User: The target is a bacterial VOC domain-containing protein: MKIKGIVWLGTRTDRFEQMTDFCRDLLGLSQRLLEPGFAVFDLPNGDVLEVFGPQQSVNAFMDHPVAGFLVDDIAAARCEMEAKGIEFIVPIHGDFDDYRWTHFRAPDGFVYELTYSTSHPAIAE

The starting nanobody, numbered sequentially along the chain, is: QVQLVESGGGLVQAGGSLRLSCAASRSNVRIYRMGWYRQAPGKQRELVADISRRGRTKYADSVKGRFTIARDNAKNTAYLQMNSLKPEDTAVYYCNALVSVRVGIILWGQGTQVTVSS

Here is the predicted structure of the unmutated complex.
């Protein structure tokens, strides 16, 4: 497998409004969307920051910020990591042709993400 | 927040052509799948065509060979070329865009009327 970067950061918080204000107003990130309990911010380099509120069922397991590694083949990367004893906590989610992700527990005990996105500059060249 | 702006609808004679456009209000945001749906009076909204960011298309059987969807990713704009129009194509046409795969957030345009007279 080939890691192409850390391209996603997700955070789940009951301080949803304060966190989305921080991303938009202080960090100056481009707000792609703001919905009840979910916000998406685009970074200039194509990376993404997402904020989840406590009532959002997606990523309900998150109790810390989660970093996502961009890979070129998510199924092959997962298979290789599982063969080496890495625990994955969810199936591969998403659109097969465009955007997919899954979550695993790293040796430090924290959950991380594998991400595949055809729209990220590192893939979309 | 991103909005979708539709254009190109109107009144046309049977056998004629129209080209619909759907532009996102900002070109610098990630939009995954874009599509066109239509709703005639008394009917459910139905898929007409969609296109992935990589250009993979899907069409309703009723429009295959007559309609073509295309996309300009640099402008975040989708186009629907509608040829050989029939009175049965009369409907409000809605553009949509998938802006979050993870949560499944789809934005919709306000719709544009297409009327095909016999």
């Amino acid at each position: 497998m080939k890691i192409k970067g850390i391209v996603w950061l997700g955070t789940r918080t009951d301080r949803f409004e304060q966190m989305t204000d921080f991303c938009r107003d202080l960090l100056g990130l481009s707000q792609r969307l703001l919905e009840p309990g979910f916000a998406v911010f685009d970074l200039p380099n194509g990376d993404v920051l997402e904020v989840f509120g406590p009532q959002q069922s997606v990523n309900a397991f998150m109790d810390h910020p989660v970093a996502g590694f961009l890979v070129d083949d998510i199924a092959a990367a997962r298979c290789e990591m599982e063969a080496k004893g890495i625990e994955f906590i969810v199936p591969i989610h998403g659109d097969f042709d465009d955007y997919r992700w899954t979550h695993f527990r790293a040796p430090d005990g924290f959950v991380y993400e594998l991400t595949y996105s055809t729209s990220h500059p590192a893939i979309a060249e | 927040q991103v909005q979708l702006v539709e254009s190109g609808g109107g009144l046309v004679q049977a056998g004629g052509s129209l080209r619909l456009s759907c532009a996102a209000s900002r070109s610098n945001v990630r939009i995954y799948r874009m599509g066109w749906y239509r709703q005639a009076p008394g009917k459910q909204r139905e898929l007409v065509a969609d296109i992935s960011r990589r250009g993979r298309t899907k069409y309703a059987d009723s429009v295959k060979g007559r309609f073509t969807i295309a996309r300009d990713n640099a402008k975040n704009t989708a186009y629907l070329q509608m040829n050989s129009l029939k009175p049965e194509d009369t409907a409000v046409y809605y553009c949509n865009a998938l802006v979050s795969v993870r949560v499944g957030i789809i934005l919709w345009g306000q719709g544009t009327q297409v009327t095909v007279s016999s």

Model: Every structure and binding effect here is a computer prediction, not a measurement.

User: What does R102->H/I105->L do in the binder's CDR3?

Model: It is predicted to be neutral, so the starting design remains the current lead. R102 lies among target W8, F52, V58, Y99 and W101, forming salt bridges to E50 and E113. Histidine keeps much of the aromatic contact and hydrogen bonds to both acids, which may explain why it is tolerated. L105 still touches target L33 and E35 but misses F38.

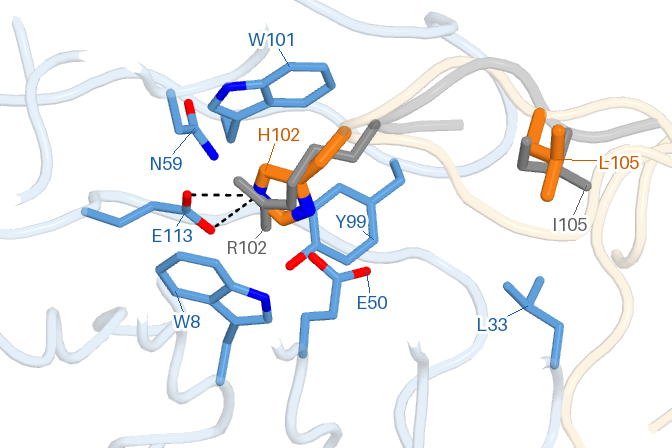
R102->H/I105->L near target W8, L33, E50 and E113, with old side chains gray, new ones orange and target residues blue. Only one of the repeated predictions is pictured each time, with dashes for its possible hydrogen bonds; the text goes by what most predictions agree on, which may be fewer bonds.

User: What about R56->K in CDR2?

Model: Predicted binding is about the same, and the mutation is not kept. Lysine preserves the positive charge and the salt bridge to target D97, although binder R33 loses its own bridge to target D95.

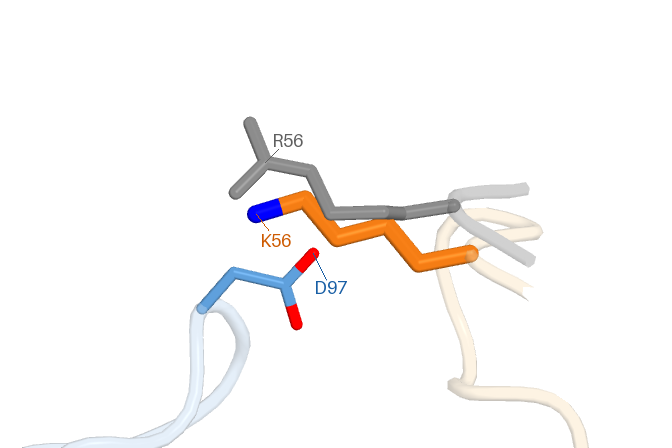
R56->K beside target D97.

User: And V101->I in CDR3?

Model: It comes out level in the prediction, leaving the current lead unchanged. Isoleucine rests against target G94, Y99 and W101 just as valine does, so its extra carbon finds no new partner.

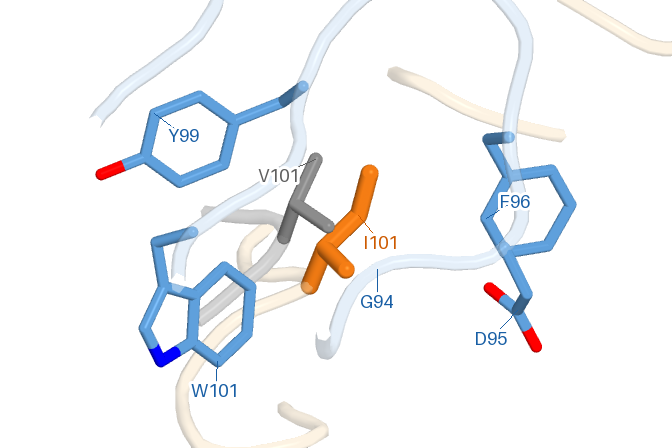
V101->I with target G94, Y99 and W101.

User: How does R54->E/R56->D fare in CDR2?

Model: This is a predicted gain and becomes the current lead. E54 keeps the arginine's contact with target T118 and adds a hydrogen bond to it, a natural pairing for carboxylate and threonine. D56 gives up the salt bridge to target D97 and has no lasting partner, so that bridge appears dispensable. In CDR1, V29 now meets target D42, and the R30 backbone bonds to target R32. Neither mutation can be credited alone.

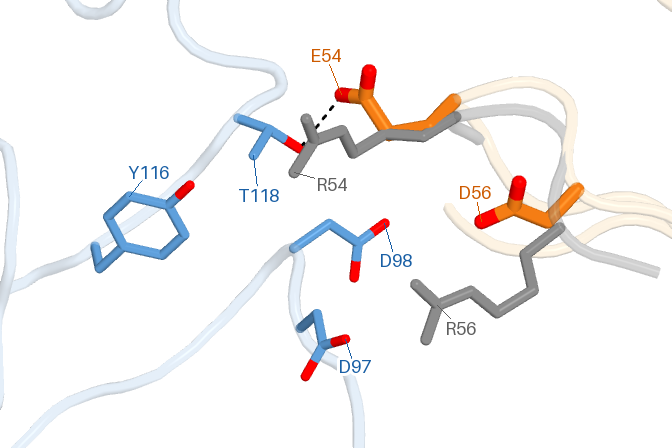
R54->E/R56->D near target D97, D98 and T118.

User: What happens with I105->W in CDR3?

Model: Predicted binding is weaker, so I105 stays. In the current lead, isoleucine sits against the hydrophobic pair L33 and F38 of the target. Tryptophan keeps L33 but trades F38 for E35, suggesting that its broad ring fits this patch less well. Losing F38 is probably not the whole reason, since the neutral design containing L105 loses it too.

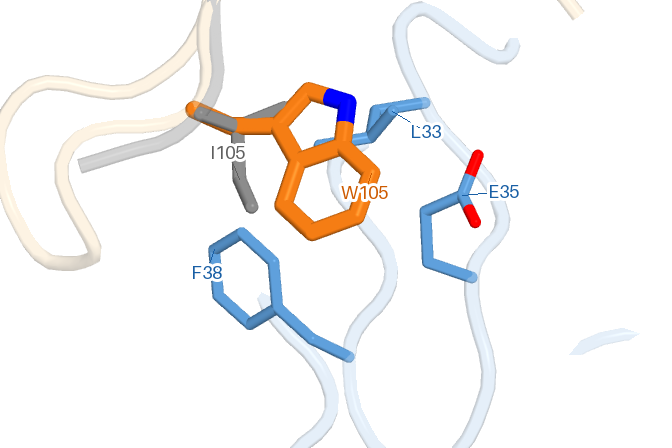
I105->W with target L33, E35 and F38.

User: What does V101->P do in the same loop?

Model: It is predicted to be beneficial and is carried into the current lead. Valine touches target Y99 and W101, whereas proline touches only Y99, so its own contacts do not explain the gain. Proline restricts the backbone and may hold CDR3 in a suitable shape. Next door, binder R102 picks up target F52, and farther away E54 bonds to the backbone of target S119.

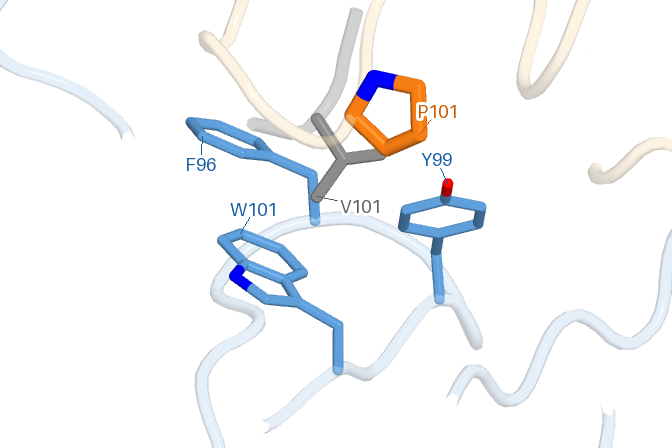
V101->P near target F96, Y99 and W101.

User: How about L98->A/G104->L, also in CDR3?

Model: That brings a large predicted loss and is set aside. L98 lies against target F96 and D97, while the shorter alanine reaches only F96. L104 makes fuller contact with F96 than glycine's glancing one, yet this does not compensate. Trimming L98 may cost packing, or the loop may need glycine's flexibility; the pair cannot tell these apart.

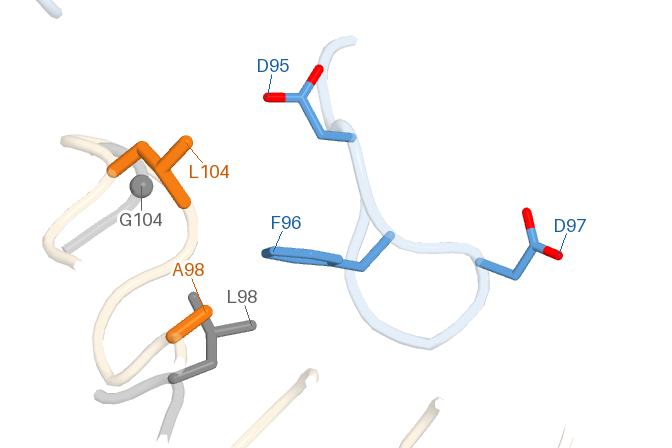
L98->A/G104->L beside target D95, F96 and D97.

User: And R30->Y/E54->L, across CDR1 and CDR2?

Model: The design comes out behind in the prediction and is dropped. Y30 keeps the backbone hydrogen bonds to target R32 and D42 and removes a positive charge near R32. However, it loses the bond to the backbone of target G46 and touches P121 instead of S119. L54 still meets target T118, but the glutamate's hydrogen bonds to T118 and S119 disappear. Lost polar contacts at either position could be responsible.

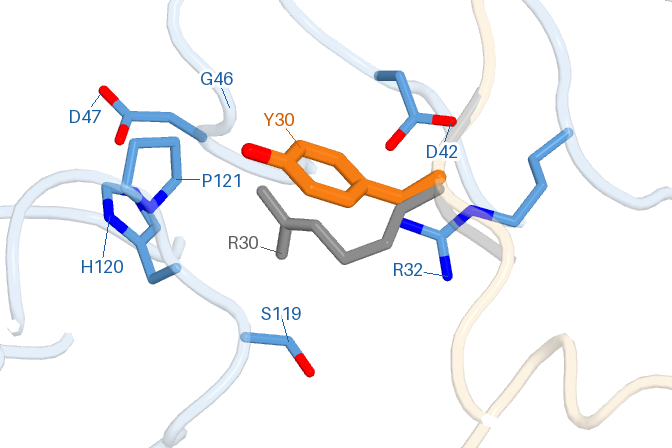
R30->Y among target R32, D42, G46, S119 and P121.

User: What is the effect of R33->E/S100->N, in CDR1 and CDR3?

Model: It is expected to be a much weaker binder, so the current lead stands. Binder R33 forms a salt bridge with target D97, whereas glutamate only grazes F96 and brings negative charge toward an acidic loop. N100 touches target F38 as serine does. In CDR1, N28 and V29 also lose hold of target S30, and R30 loses its backbone bond to target R32.

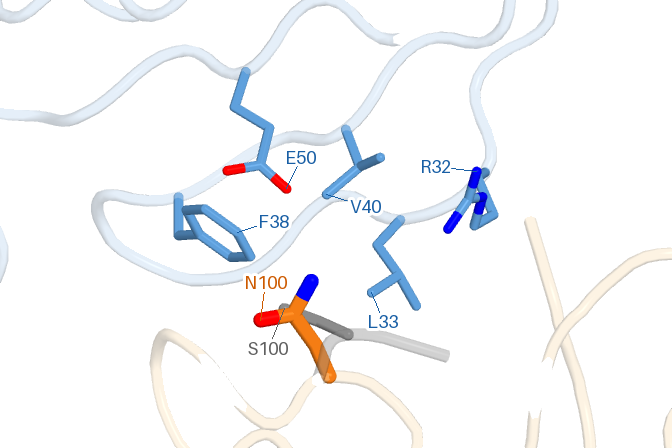
S100->N near target L33, F38 and E50.

User: What about S100->N alone?

Model: It is predicted to be strongly deleterious by itself and is not kept. Asparagine retains target F38 and even adds a hydrogen bond to E50, but the same CDR1 contacts with target S30 and R32 vanish. A plausible reading is that the larger side chain shifts how the nanobody sits, costing more than a new hydrogen bond returns.

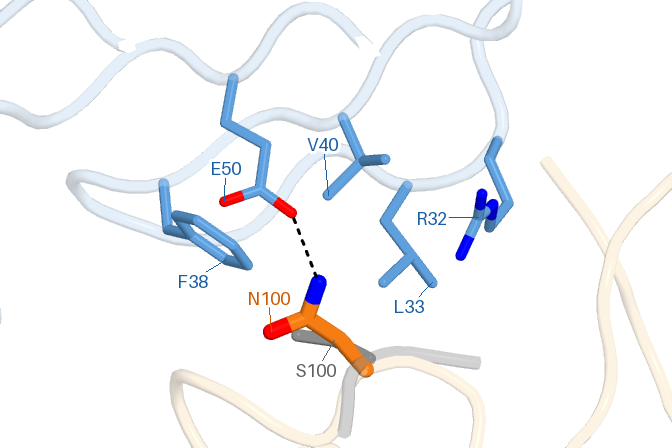
S100->N with target R32, F38, V40 and E50.

User: How does R30->G/R102->Y do, again in CDR1 and CDR3?

Model: Predicted binding is far weaker, and both arginines stay. G30 preserves the backbone bonds to target R32 and D42 but loses G46 and S119. Y102 keeps the aromatic surroundings and hydrogen bonds to target E113, yet it cannot replace the salt bridges to E50 and E113. Leaving those acids without a positive partner is a likely cost, though the glycine may contribute too.

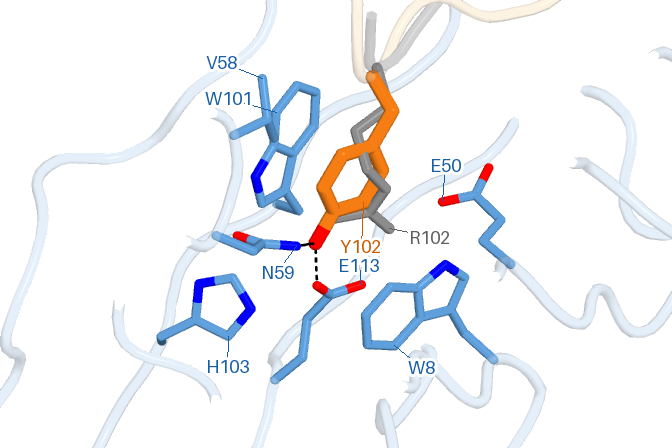
R102->Y among target W8, E50, W101 and E113.

User: And R33->E/S100->A?

Model: This falls far behind in the prediction and is discarded. E33 loses the salt bridge to target D97 and finds no stable replacement. A100 still touches target F38 but lacks serine's hydroxyl, and CDR1 loses contacts with target S30 and R32. Added bulk at position 100 cannot be the cause here, which points to the charge reversal, the missing hydroxyl or both.

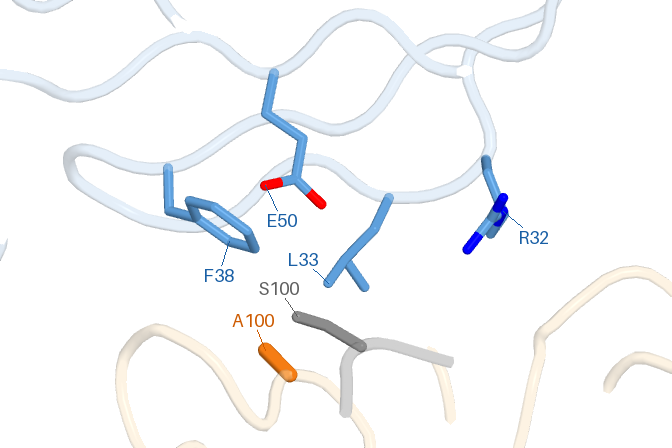
S100->A near target R32, L33, F38 and E50.

User: What comes of R26->K/R53->F, in CDR1 and CDR2?

Model: Predicted binding is stronger, making this the current lead. R26 only brushes target S30 and Q31, while lysine donates a hydrogen bond to the Q31 backbone. F53 lies against target S119 as arginine does, but offers a flat, uncharged surface. Binder R30 also gains hydrogen bonding to S119, and Y32 regains target Y99. The benefit could come from either mutation or from these accompanying shifts.

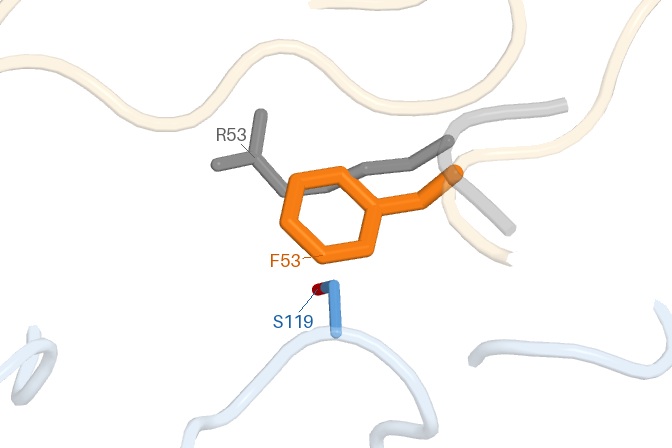
R53->F beside target S119.

User: What about F53->Y/R102->F, in CDR2 and CDR3?

Model: It is a large predicted loss, so neither mutation is adopted. The nanobody cannot be placed reliably on the target, leaving its new contacts unknown. In the current lead, F53 touches target S119, and R102 bridges to E50 and E113 and bonds to Y99. A phenylalanine side chain can make none of those polar interactions, which seems a likelier cause than the added hydroxyl at position 53.

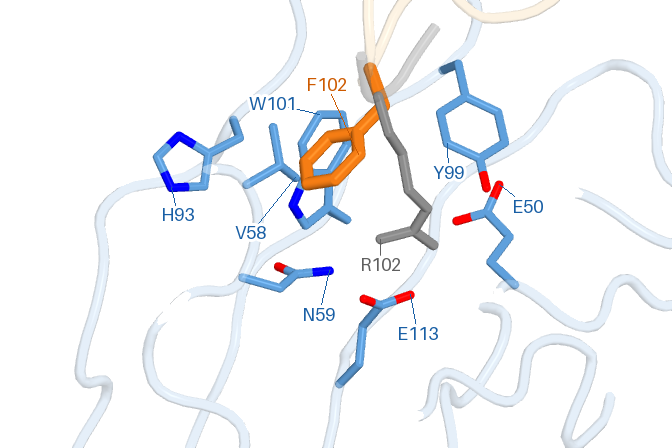
R102->F laid onto the earlier design's pose, with target E50, Y99, W101 and E113.

User: How does V29->W/R30->P fare in CDR1?

Model: It is expected to bind much more weakly, and the current lead is retained. W29 hydrogen bonds to target D42 and spreads along D42 through G46, but gives up valine's contact with R32. P30 still touches target S119 while losing the hydrogen bonds to R32, D42 and S119. Proline has no backbone NH and constrains the loop, so it may break an anchor that tryptophan's wider contact cannot replace.

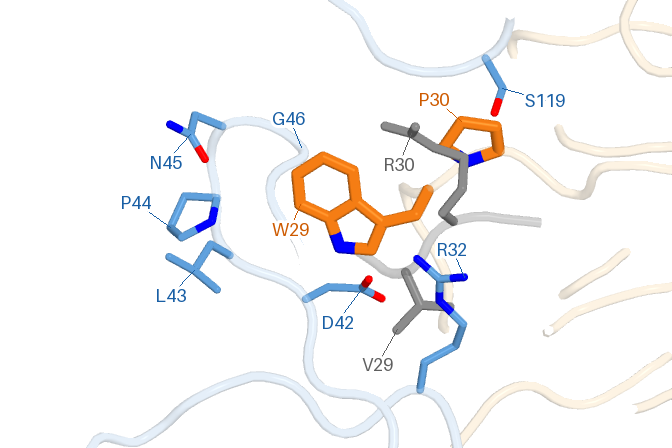
V29->W/R30->P near target R32, D42, P44, G46 and S119.

User: And F53->R/S100->R, in CDR2 and CDR3?

Model: The pair is predicted to be strongly deleterious and is rejected. No trustworthy binding arrangement emerges, so the old contacts, F53 with target S119 and S100 with target F38, have nothing to be compared against. R53 is compatible with the interface in earlier leads, so suspicion falls mainly on R100, which may be too large for the space beside F38.

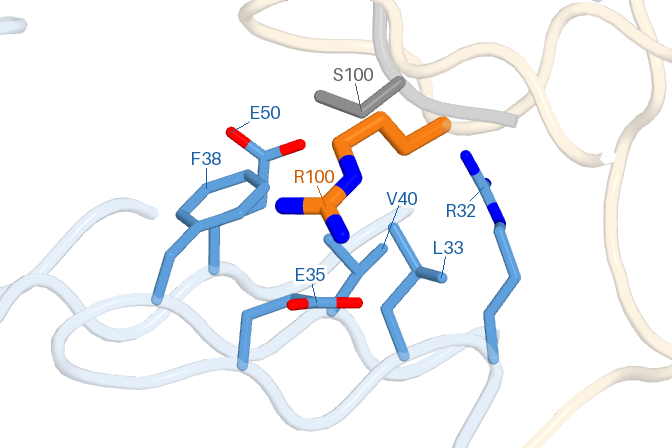
S100->R laid onto the earlier design's pose, with target R32, L33, F38 and E50.

User: Which design is best overall?

Model: It is the one carrying R26->K/R53->F/R54->E/R56->D/V101->P, which is predicted to bind far more strongly than the start and has a confidently modelled interface.

Its sequence is: QVQLVESGGGLVQAGGSLRLSCAASKSNVRIYRMGWYRQAPGKQRELVADISFEGDTKYADSVKGRFTIARDNAKNTAYLQMNSLKPEDTAVYYCNALVSPRVGIILWGQGTQVTVSS

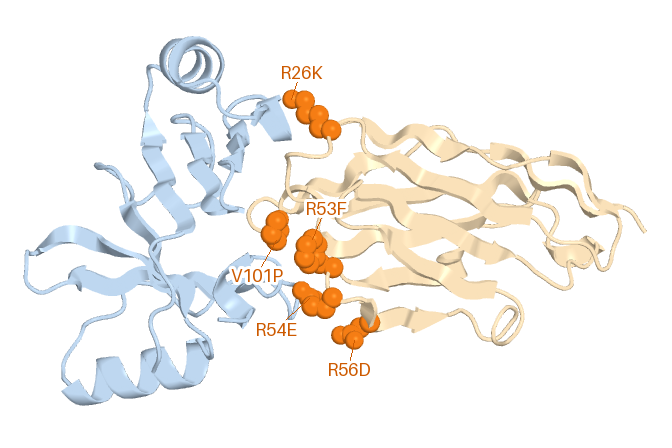
The final complex, with the target pale blue, the binder pale orange and side chains that differ from the start as orange spheres.

User: What does this target want from a binder?

Model: The predictions favor a CDR3 that places R102 among target W8, Y99 and W101, where its charge meets E50 and E113. Histidine appears tolerated there, while designs with tyrosine or phenylalanine fall far behind. Beside it they favor proline at 101, a small serine at 100, and aliphatic V99, V103 and I105 over the patch formed by target L33 and F38.

In CDR1, they favor K26 and N28 bonding to target Q31 and S30, a compact V29, and R30 holding target R32 and D42 through its backbone while also reaching S119. In CDR2, they favor F53 against target S119 and E54 hydrogen bonding to T118, with no need for a positive charge at 56. K26, F53, E54 and D56 all arrive in paired mutations, so their individual value is uncertain.

The clearest things to avoid are asparagine at binder position 100 and tryptophan at 105. Paired mutations also argue against arginine at 100, glutamate at 33, replacing R30, and changing L98 and G104 together. Throughout, the predictions tend to favor keeping CDR1 and CDR3 seated together over adding contact with a bigger side chain.